The target is a DUF3572 domain-containing protein from Hyphomicrobiales bacteria, and the sequence used here may be just one domain of it. The binder was an antibody Fv that met a largely helical site, where nonpolar side chains lay alongside acidic and basic ones.

Target sequence: MPRTQTAQPDVASLADSCLAYLAENPDELLAFMQFAGFDPDMLRRSVGSSALQHGLVDYFASNESILLALCANTGITPEAFMRVWQRLNPSG

Starting Fv: VH: EVQLLESGGGLVQPGGSLRLSCAASGFKFRYNDLSWVRQAPGKGLEWVSAIRYDDRGTYYADSVKGRFTISRDNSKNTLYLQMNSLRAEDTAVYYCARGGGEDEDPFGLWGRGTLVTVSS VL: QSVLTQPPSVSAAPGQKVTISCSGSSSLMEKNDISWYQQLPGTAPKLLIYDNNYRRSGIPDRFSGSKSGTSATLGITGLQTGDEADYYCGTYDKSLNRFVFGGGTKLTVL

Co-folded model of the target and the binder:
């Protein structure tokens, strides 16, 4: 059963979707790595870590065009994504 | 372009205090554990302290616990080490380094270091 | 004292191979992965190897790492005079939530 736009994705599954998108879009992957301070070795090592997951969610939340592209590709609603972002960033 | 830069080292008397700073450029501290590592003249590397990227904690070597306080300001992309009750054996070059925690960067990025001399 | 033990020095001629060992207690070595650092004179350390045997991007394949039992090894082949440096092993000790370094090994290229 596919996940619907009303379901709250957990942080890990949302971050996996973000990372899958970046893997198919190399220029965005490089921009993310510079934004969050992950070189290739650190990125490989950090898959599944809370730090990488937080960085991925923040990067997409701050870049409306790739956020909307991710949402179109996965069926996750922007509203559901931003609820996860807010949980990670309660003060804003 | 990605770098760490320490500052605040200098000469201080035993019992004195210093505050070291480490500024990051080219990336955001927010997603990274950070550590201080020191090296006394002619000696090996000694891990001093680490701070987690989130609220999960700060960690110290026994040699500095109770005297040193690590902190960070993510909005300024800056790491700090407050050093109190300094002793001659604290004399060292102090490096800022990225990572050092479980499943974190295994010190893939280092600053140039800043010299702290504790001498009467 | 939970420490990583390294020989104080090693030496070899240019073009030769050298190995540098790093050993510790079984509880430390079996639970934790080893990284290796090069420190050229007057410079900050540089990560060479992480997770026992993964070479950091940009490090020549003359550098290699392995771990077996309670010992880890850094191997350097095709030695160059520019490899003359101090080499440290290190690990995150999960049981103490602390990072520890070995005592360091001075490599001299004769």
């Amino acid at each position: 059963m596919p996940r619907t736009q009303t379901a709250q994705p957990d942080v890990a599954s949302l971050a996996d979707s973000c990372l899958a998108y970046l893997a198919e879009n190399p220029d965005e992957l490089l921009a993310f790595m510079q934004f969050a301070g992950f070189d290739p070795d650190m990125l490989r090592r950090s898959v599944g870590s809370s730090a990488l997951q937080h960085g991925l969610v923040d990067y997409f939340a701050s870049n409306e065009s790739i956020l909307l592209a991710l949402c179109a590709n996965t069926g996750i609603t922007p509203e559901a994504f931003m609820r996860v972002w807010q949980r990670l960033n309660p003060s804003g | 372009e990605v770098q760490l830069l320490e500052s605040g080292g200098g000469l201080v008397q035993p019992g004195g205090s210093l505050r070291l700073s480490c500024a990051a450029s080219g990336f955001k501290f927010r997603y990274n554990d950070l550590s201080w590592v020191r090296q006394a003249p002619g000696k090996g590397l000694e891990w001093v302290s680490a701070i987690r990227y989130d609220d999960r904690g700060t960690y110290y070597a026994d040699s500095v616990k109770g005297r040193f306080t690590i902190s960070r300001d993510n909005s300024k992309n800056t790491l700090y080490l407050q050093m109190n009750s300094l002793r001659a054996e604290d004399t060292a070059v102090y490096y800022c380094a990225r990572g050092g925690g479980e499943d974190e960067d295994p010190f893939g990025l280092w600053g140039r270091g800043t010299l702290v001399t504790v001498s009467s | 004292q939970s420490v990583l033990t390294q020989p104080p020095s090693v030496s070899a001629a240019p073009g030769q191979k050298v190995t540098i060992s790093c050993s510790g207690s079984s509880s430390l070595m079996e639970k934790n992965d080893i990284s290796w650092y090069q420190q050229l004179p007057g410079t900050a350390p540089k990560l060479l190897i992480y997770d026992n045997n993964y070479r950091r991007s940009g490090i020549p394949d003359r550098f290699s790492g392995s771990k077996s039992g309670t010992s880890a090894t850094l191997g350097i082949t095709g030695l160059q005079t520019g490899d003359e440096a101090d080499y440290y092993c290190g690990t995150y000790d999960k049981s103490l939530n602390r990072f520890v370094f070995g005592g360091g090994t001075k490599l001299t290229v004769l």

All the structures and outcomes below were computed, and none was measured in an experiment. Binder residues are marked HC (heavy chain) or LC (light chain) and numbered sequentially along each chain, without a standard antibody scheme. Each variant was built on the template, meaning the best design so far, and compared with it.

## LC Tyr50Lys

Modeling flagged LC Tyr50Lys for a large possible loss of affinity. In the template, this framework tyrosine next to CDR-L2 hydrogen-bonded to target Asp41 and Arg44 and rested against Asp41 and Arg45. The lysine variant could not be placed reliably on the target. Although lysine might have paired with the aspartate, it also brought positive charge toward the arginines, a plausible source of repulsion.

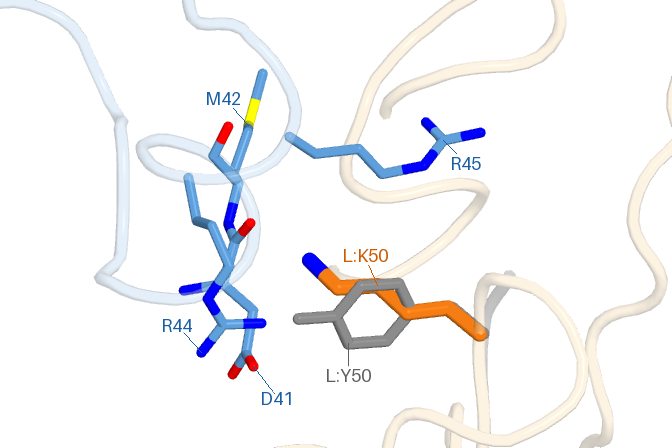
LC Tyr50Lys laid onto the template's pose near target Asp41, Met42, Arg44 and Arg45, with the old side chain gray, the new one orange and target residues blue. Dashes in these pictures mark polar contacts in a single prediction; the text counts only contacts that most of the models share.

## HC Tyr31Phe

HC Tyr31Phe appeared detrimental to predicted binding. The CDR-H1 tyrosine lay against target Phe35, Ala36, Phe38, His54, Gly55 and Asp58, with its hydroxyl hydrogen-bonded to Asp58. Phenylalanine kept much of that packing but lost the bond and the contacts with Ala36 and Phe38. Elsewhere, HC Arg30 lost its hydrogen bond to target His54, and LC Arg56 its salt bridge to target Asp41. The hydroxyl probably helped seat the ring.

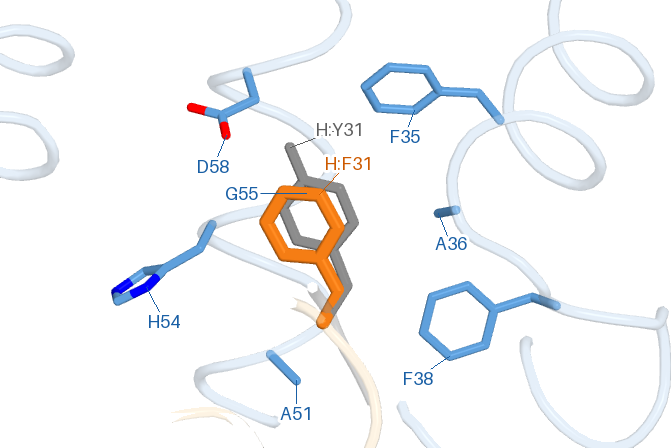
HC Tyr31Phe among target Phe35, Ala36, Phe38, His54, Gly55 and Asp58.

## HC Pro106Glu

Modeling suggested that, upon HC Pro106Glu, the binder lost affinity for the target. The CDR-H3 proline had packed against target Arg45, and glutamate formed a salt bridge with it instead. HC Glu104 lost its backbone hydrogen bond to that arginine while gaining contact with target Met42, and HC Tyr53 added a hydrogen bond to target Ser50. The new charge pair may not have made up for proline's packing and its restraint on the loop.

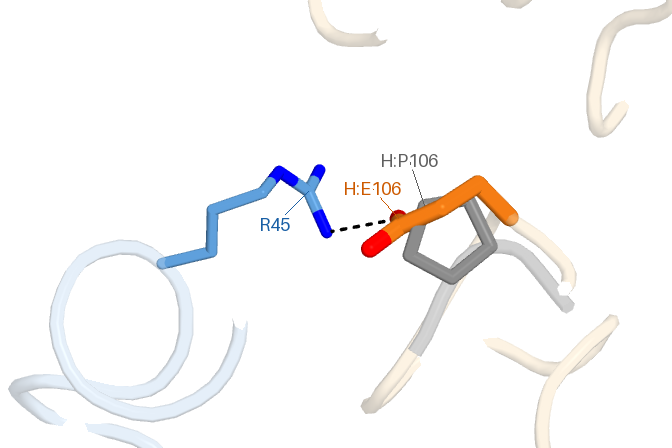
HC Pro106Glu beside target Arg45.

## HC Tyr31Arg

Predicted binding by the HC Tyr31Arg variant trailed that of the template. Arginine could in principle have paired with target Asp58, but no dependable pose emerged. A flexible, charged side chain was probably a poor replacement for a ring lying against target Phe35 and Phe38.

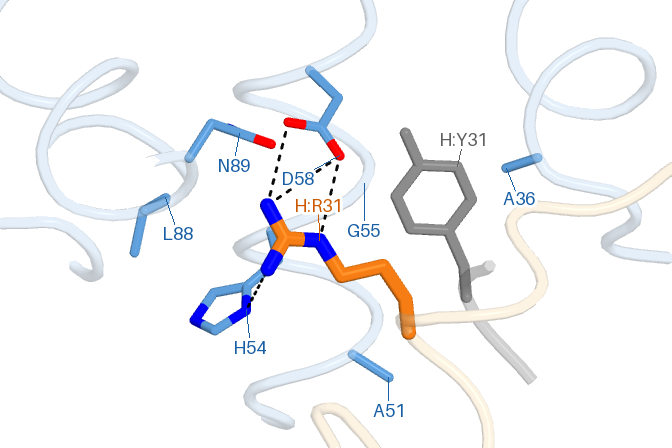
HC Tyr31Arg with target Ala36, Ala51, His54, Gly55 and Asp58.

## LC Tyr50Arg

For LC Tyr50Arg, the model returned severely impaired binding. As with lysine, the tyrosine's hydrogen bonds and packing gave way to an uncertain pose. Both results suggested that positive charge was unwelcome this close to target Arg44 and Arg45.

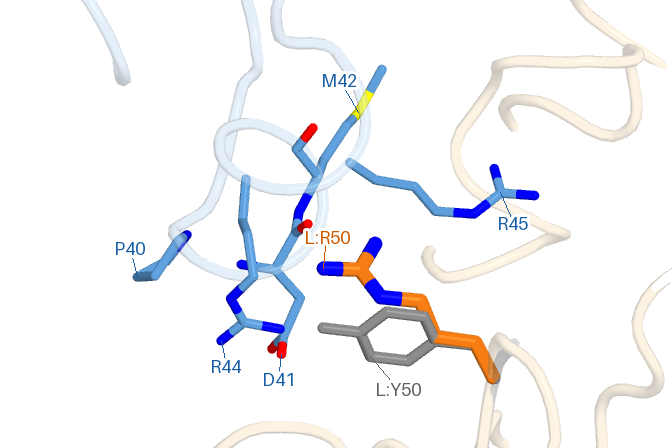
LC Tyr50Arg laid onto the template's pose near target Asp41, Met42, Arg44 and Arg45.

## LC Arg55His

LC Arg55His was flagged as likely to leave affinity about the same. Both side chains at this CDR-L2 position only grazed target Asp41, so there was probably little to gain or lose. A backbone hydrogen bond appeared between HC Gly26 and target Gln34, but the template was kept.

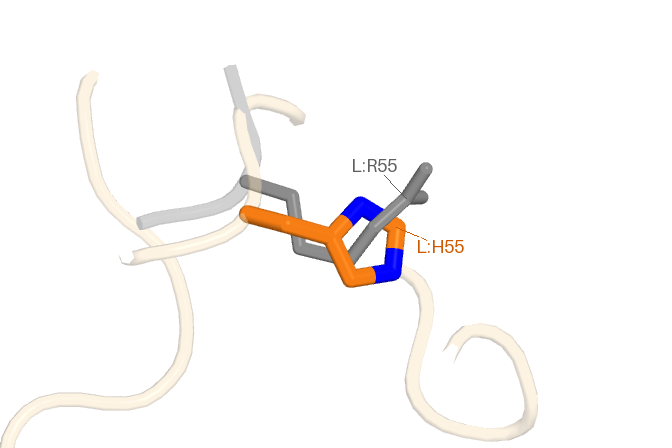
LC Arg55His, with no target residue close enough to be drawn.

## HC Asp105Gly

HC Asp105Gly appeared highly detrimental to binding in the model. The aspartate had packed against target Met42, and the glycine variant found no convincing placement. Removing the side chain took away that contact and a negative charge near target Arg45, and it may also have loosened CDR-H3. These effects could not be separated.

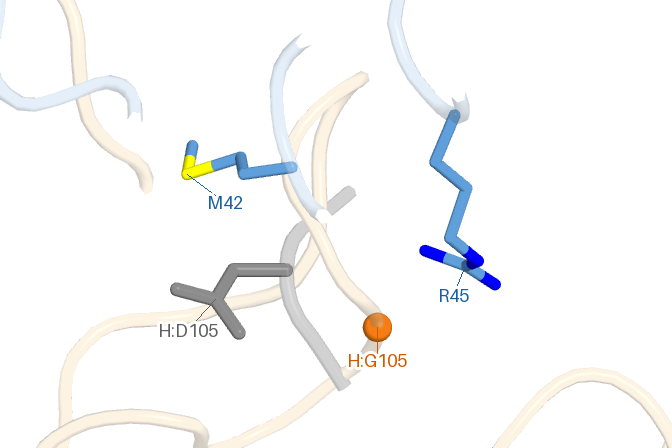
HC Asp105Gly laid onto the template's pose near target Met42 and Arg45.

## HC Tyr31Asn

With HC Tyr31Asn, modeling suggested that the binder lost much of its affinity, and the pose was again unreliable. Asparagine can form hydrogen bonds, but it was probably too short to reach target Asp58 and cover the surrounding surface as tyrosine had.

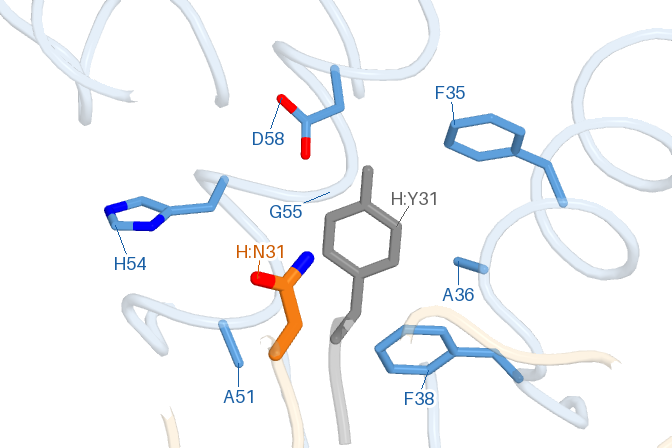
HC Tyr31Asn among target Phe35, Ala36, Phe38, His54, Gly55 and Asp58.

## HC Asp103Tyr

Predicted binding by the HC Asp103Tyr variant resembled that of the template, which stayed in place. The aspartate only brushed target Arg45. Tyrosine extended that light touch to target Ser46 and Ser49, and HC Tyr53 gained a hydrogen bond to target Ser50. The ring apparently found no surface to settle against.

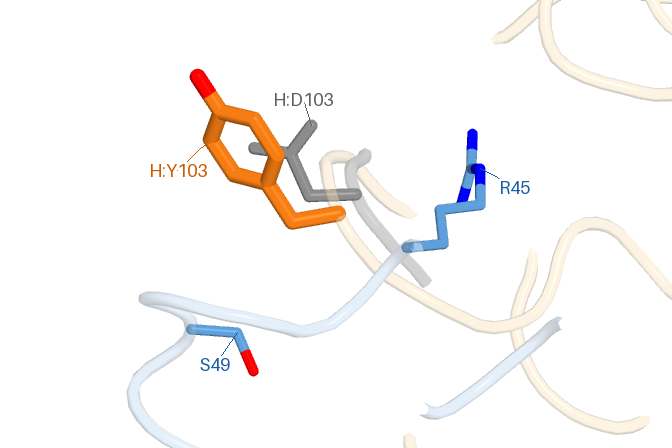
HC Asp103Tyr near target Arg45 and Ser49.

## HC Tyr31Leu

The prediction for HC Tyr31Leu was impaired binding, with no trustworthy pose. Leucine offered nonpolar bulk, but neither a flat ring nor a hydroxyl for target Asp58. Taken with phenylalanine, arginine and asparagine, it suggested that this position relied on tyrosine's combination of shape and hydrogen bonding.

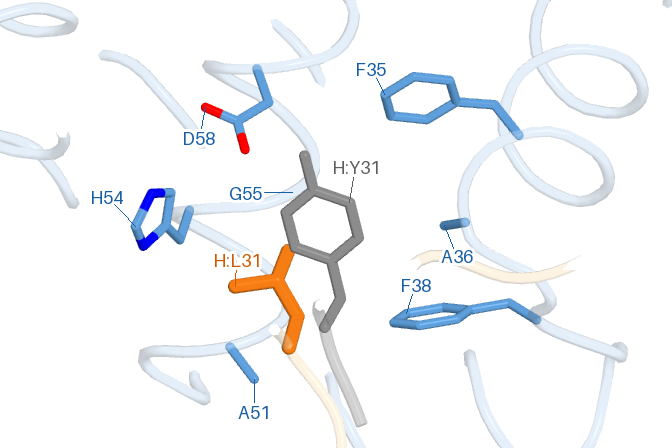
HC Tyr31Leu among target Phe35, Ala36, Phe38, His54, Gly55 and Asp58.

## HC Asn32Lys

HC Asn32Lys drew a flag for a possible loss of affinity. The CDR-H1 asparagine had hydrogen-bonded to the backbone of target Ala36, whereas the lysine variant's position on the target was unresolved. A long, charged side chain may have fitted badly so close to the target's main chain.

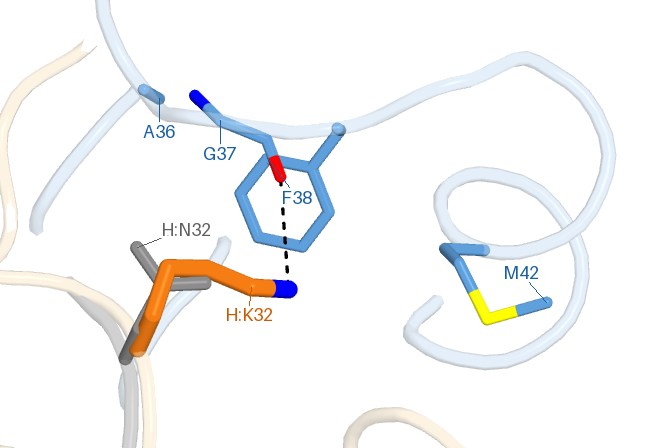
HC Asn32Lys near target Ala36, Gly37, Phe38 and Met42.

## LC Tyr50Asp

LC Tyr50Asp appeared beneficial to predicted binding, and the variant became the template. Aspartate gave up the tyrosine's hydrogen bonds and packing for a salt bridge with target Arg44. Nearby, LC Tyr54 now packed against target Asp41 and hydrogen-bonded to it, taking on part of the old tyrosine's role. HC Tyr53 also gained a hydrogen bond to target Ser50.

Since lysine and arginine had both fared much worse here, charge was the likeliest explanation: the target's arginines seemed to matter more to this position than its aspartate did.

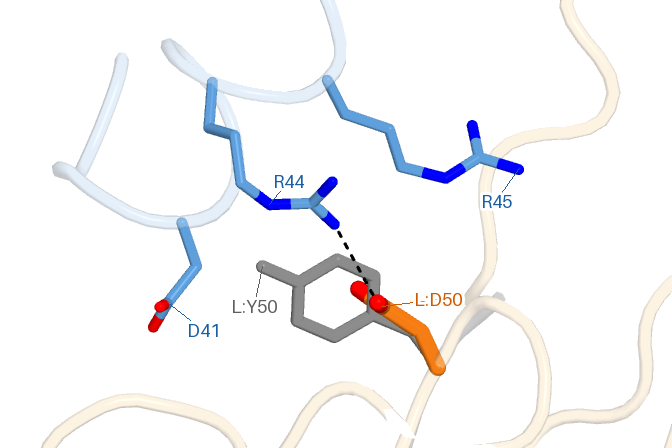
LC Tyr50Asp beside target Asp41, Arg44 and Arg45.

## LC Tyr54Asn

Modeling suggested that LC Tyr54Asn cost the binder affinity. In the new template, this CDR-L2 tyrosine hydrogen-bonded to target Asp41 and lay against both Asp41 and Arg44. Asparagine made only glancing contact with either, probably because it lacked the ring's reach and breadth.

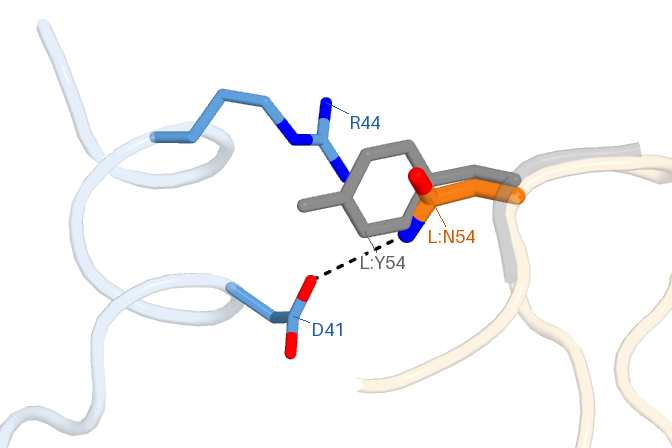
LC Tyr54Asn beside target Asp41 and Arg44.

## HC Lys28Pro

Predicted binding by the HC Lys28Pro variant surpassed that of the template, so the mutation joined LC Tyr50Asp. Lysine had packed against target Phe35, while proline sat against target Ala36 and Gly37. Other contacts disappeared: HC Phe27 with target Gly37, the HC Asn32 hydrogen bond to target Ala36, and the LC Arg56 salt bridge to target Asp39. The contacts alone did not explain the gain, though proline may have stiffened CDR-H1 in a suitable shape.

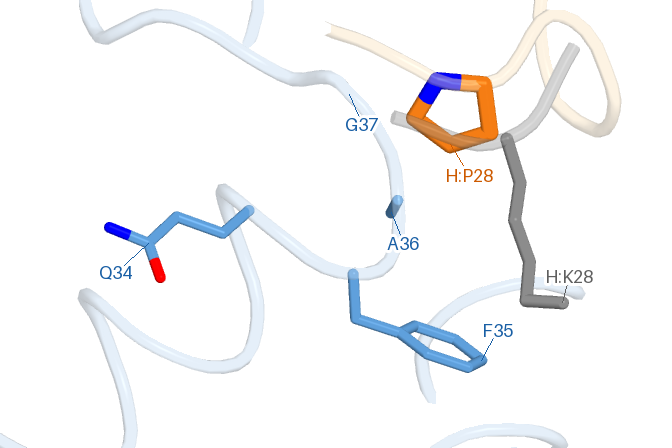
HC Lys28Pro near target Gln34, Phe35, Ala36 and Gly37.

## HC Gly100Leu

For HC Gly100Leu, the model returned improved binding, and this mutation was also kept. Neither glycine nor leucine touched the target consistently, but the surroundings shifted. HC Glu104 gained packing against target Ala51, HC Asp105 against target Met42, and LC Asp51 against target Arg45.

Meanwhile, HC Pro28 lost contact with target Ala36, HC Arg98 lost its hydrogen bond to the backbone of target Gly37, and HC Asp105 lost a salt bridge with target Arg45. The benefit was presumably indirect, perhaps through a change in the shape of CDR-H3.

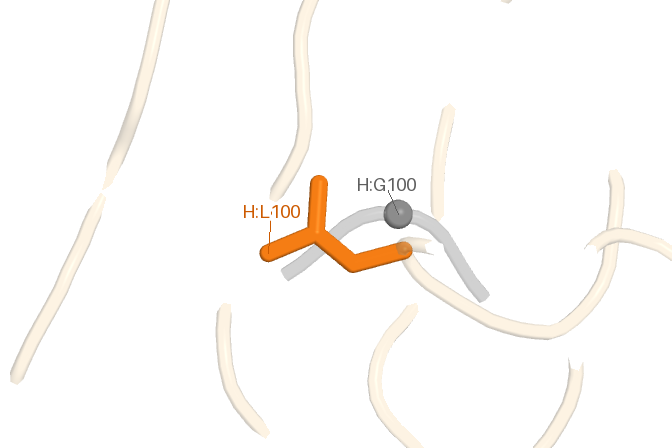
HC Gly100Leu, with no target residue close enough to be drawn.

## What the target wants

The best design carried LC Tyr50Asp and HC Lys28Pro/Gly100Leu. It was predicted to bind far better than the starting Fv, with a confidently modeled interface.

Final Fv: VH: EVQLLESGGGLVQPGGSLRLSCAASGFPFRYNDLSWVRQAPGKGLEWVSAIRYDDRGTYYADSVKGRFTISRDNSKNTLYLQMNSLRAEDTAVYYCARGLGEDEDPFGLWGRGTLVTVSS VL: QSVLTQPPSVSAAPGQKVTISCSGSSSLMEKNDISWYQQLPGTAPKLLIDDNNYRRSGIPDRFSGSKSGTSATLGITGLQTGDEADYYCGTYDKSLNRFVFGGGTKLTVL

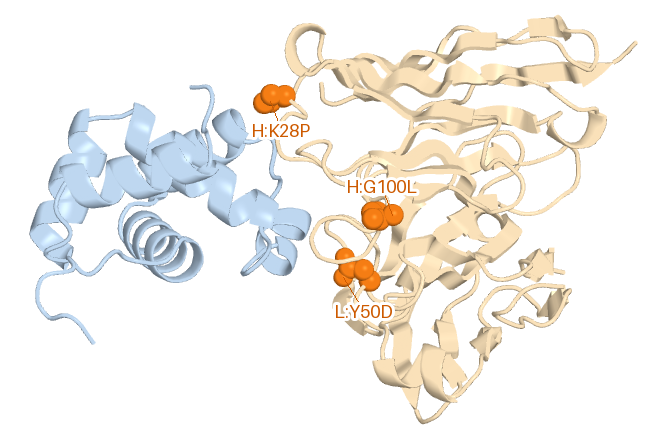
The final complex, with the target pale blue, the binder pale orange and the side chains that differ from the start as orange spheres.

The predictions favored tyrosine at HC 31, where it covered the patch around target Phe35, Phe38 and His54 and hydrogen-bonded to Asp58. They also favored a small acidic residue at LC 50. In the final model, LC Asp50 and Asp51 formed salt bridges with target Arg44 and Arg45, while LC Tyr54, Arg56 and Ser57 engaged target Asp41. Of that group, LC 54 did better with its long aromatic side chain than with asparagine.

In CDR-H3, the predictions favored keeping HC Asp105 against target Met42 and HC Pro106 against target Arg45. Proline at HC 28 and leucine at HC 100 also helped, possibly by shaping their loops, while the peripheral LC 55 and HC 103 tolerated the swaps tried.

The changes to avoid, according to the models, were positive charge at LC 50, lysine at HC 32, glycine at HC 105 and every tested replacement for HC Tyr31. A new salt bridge was not enough on its own: an acid facing the target's arginines was favored at LC 50, but disfavored when it displaced the proline at HC 106.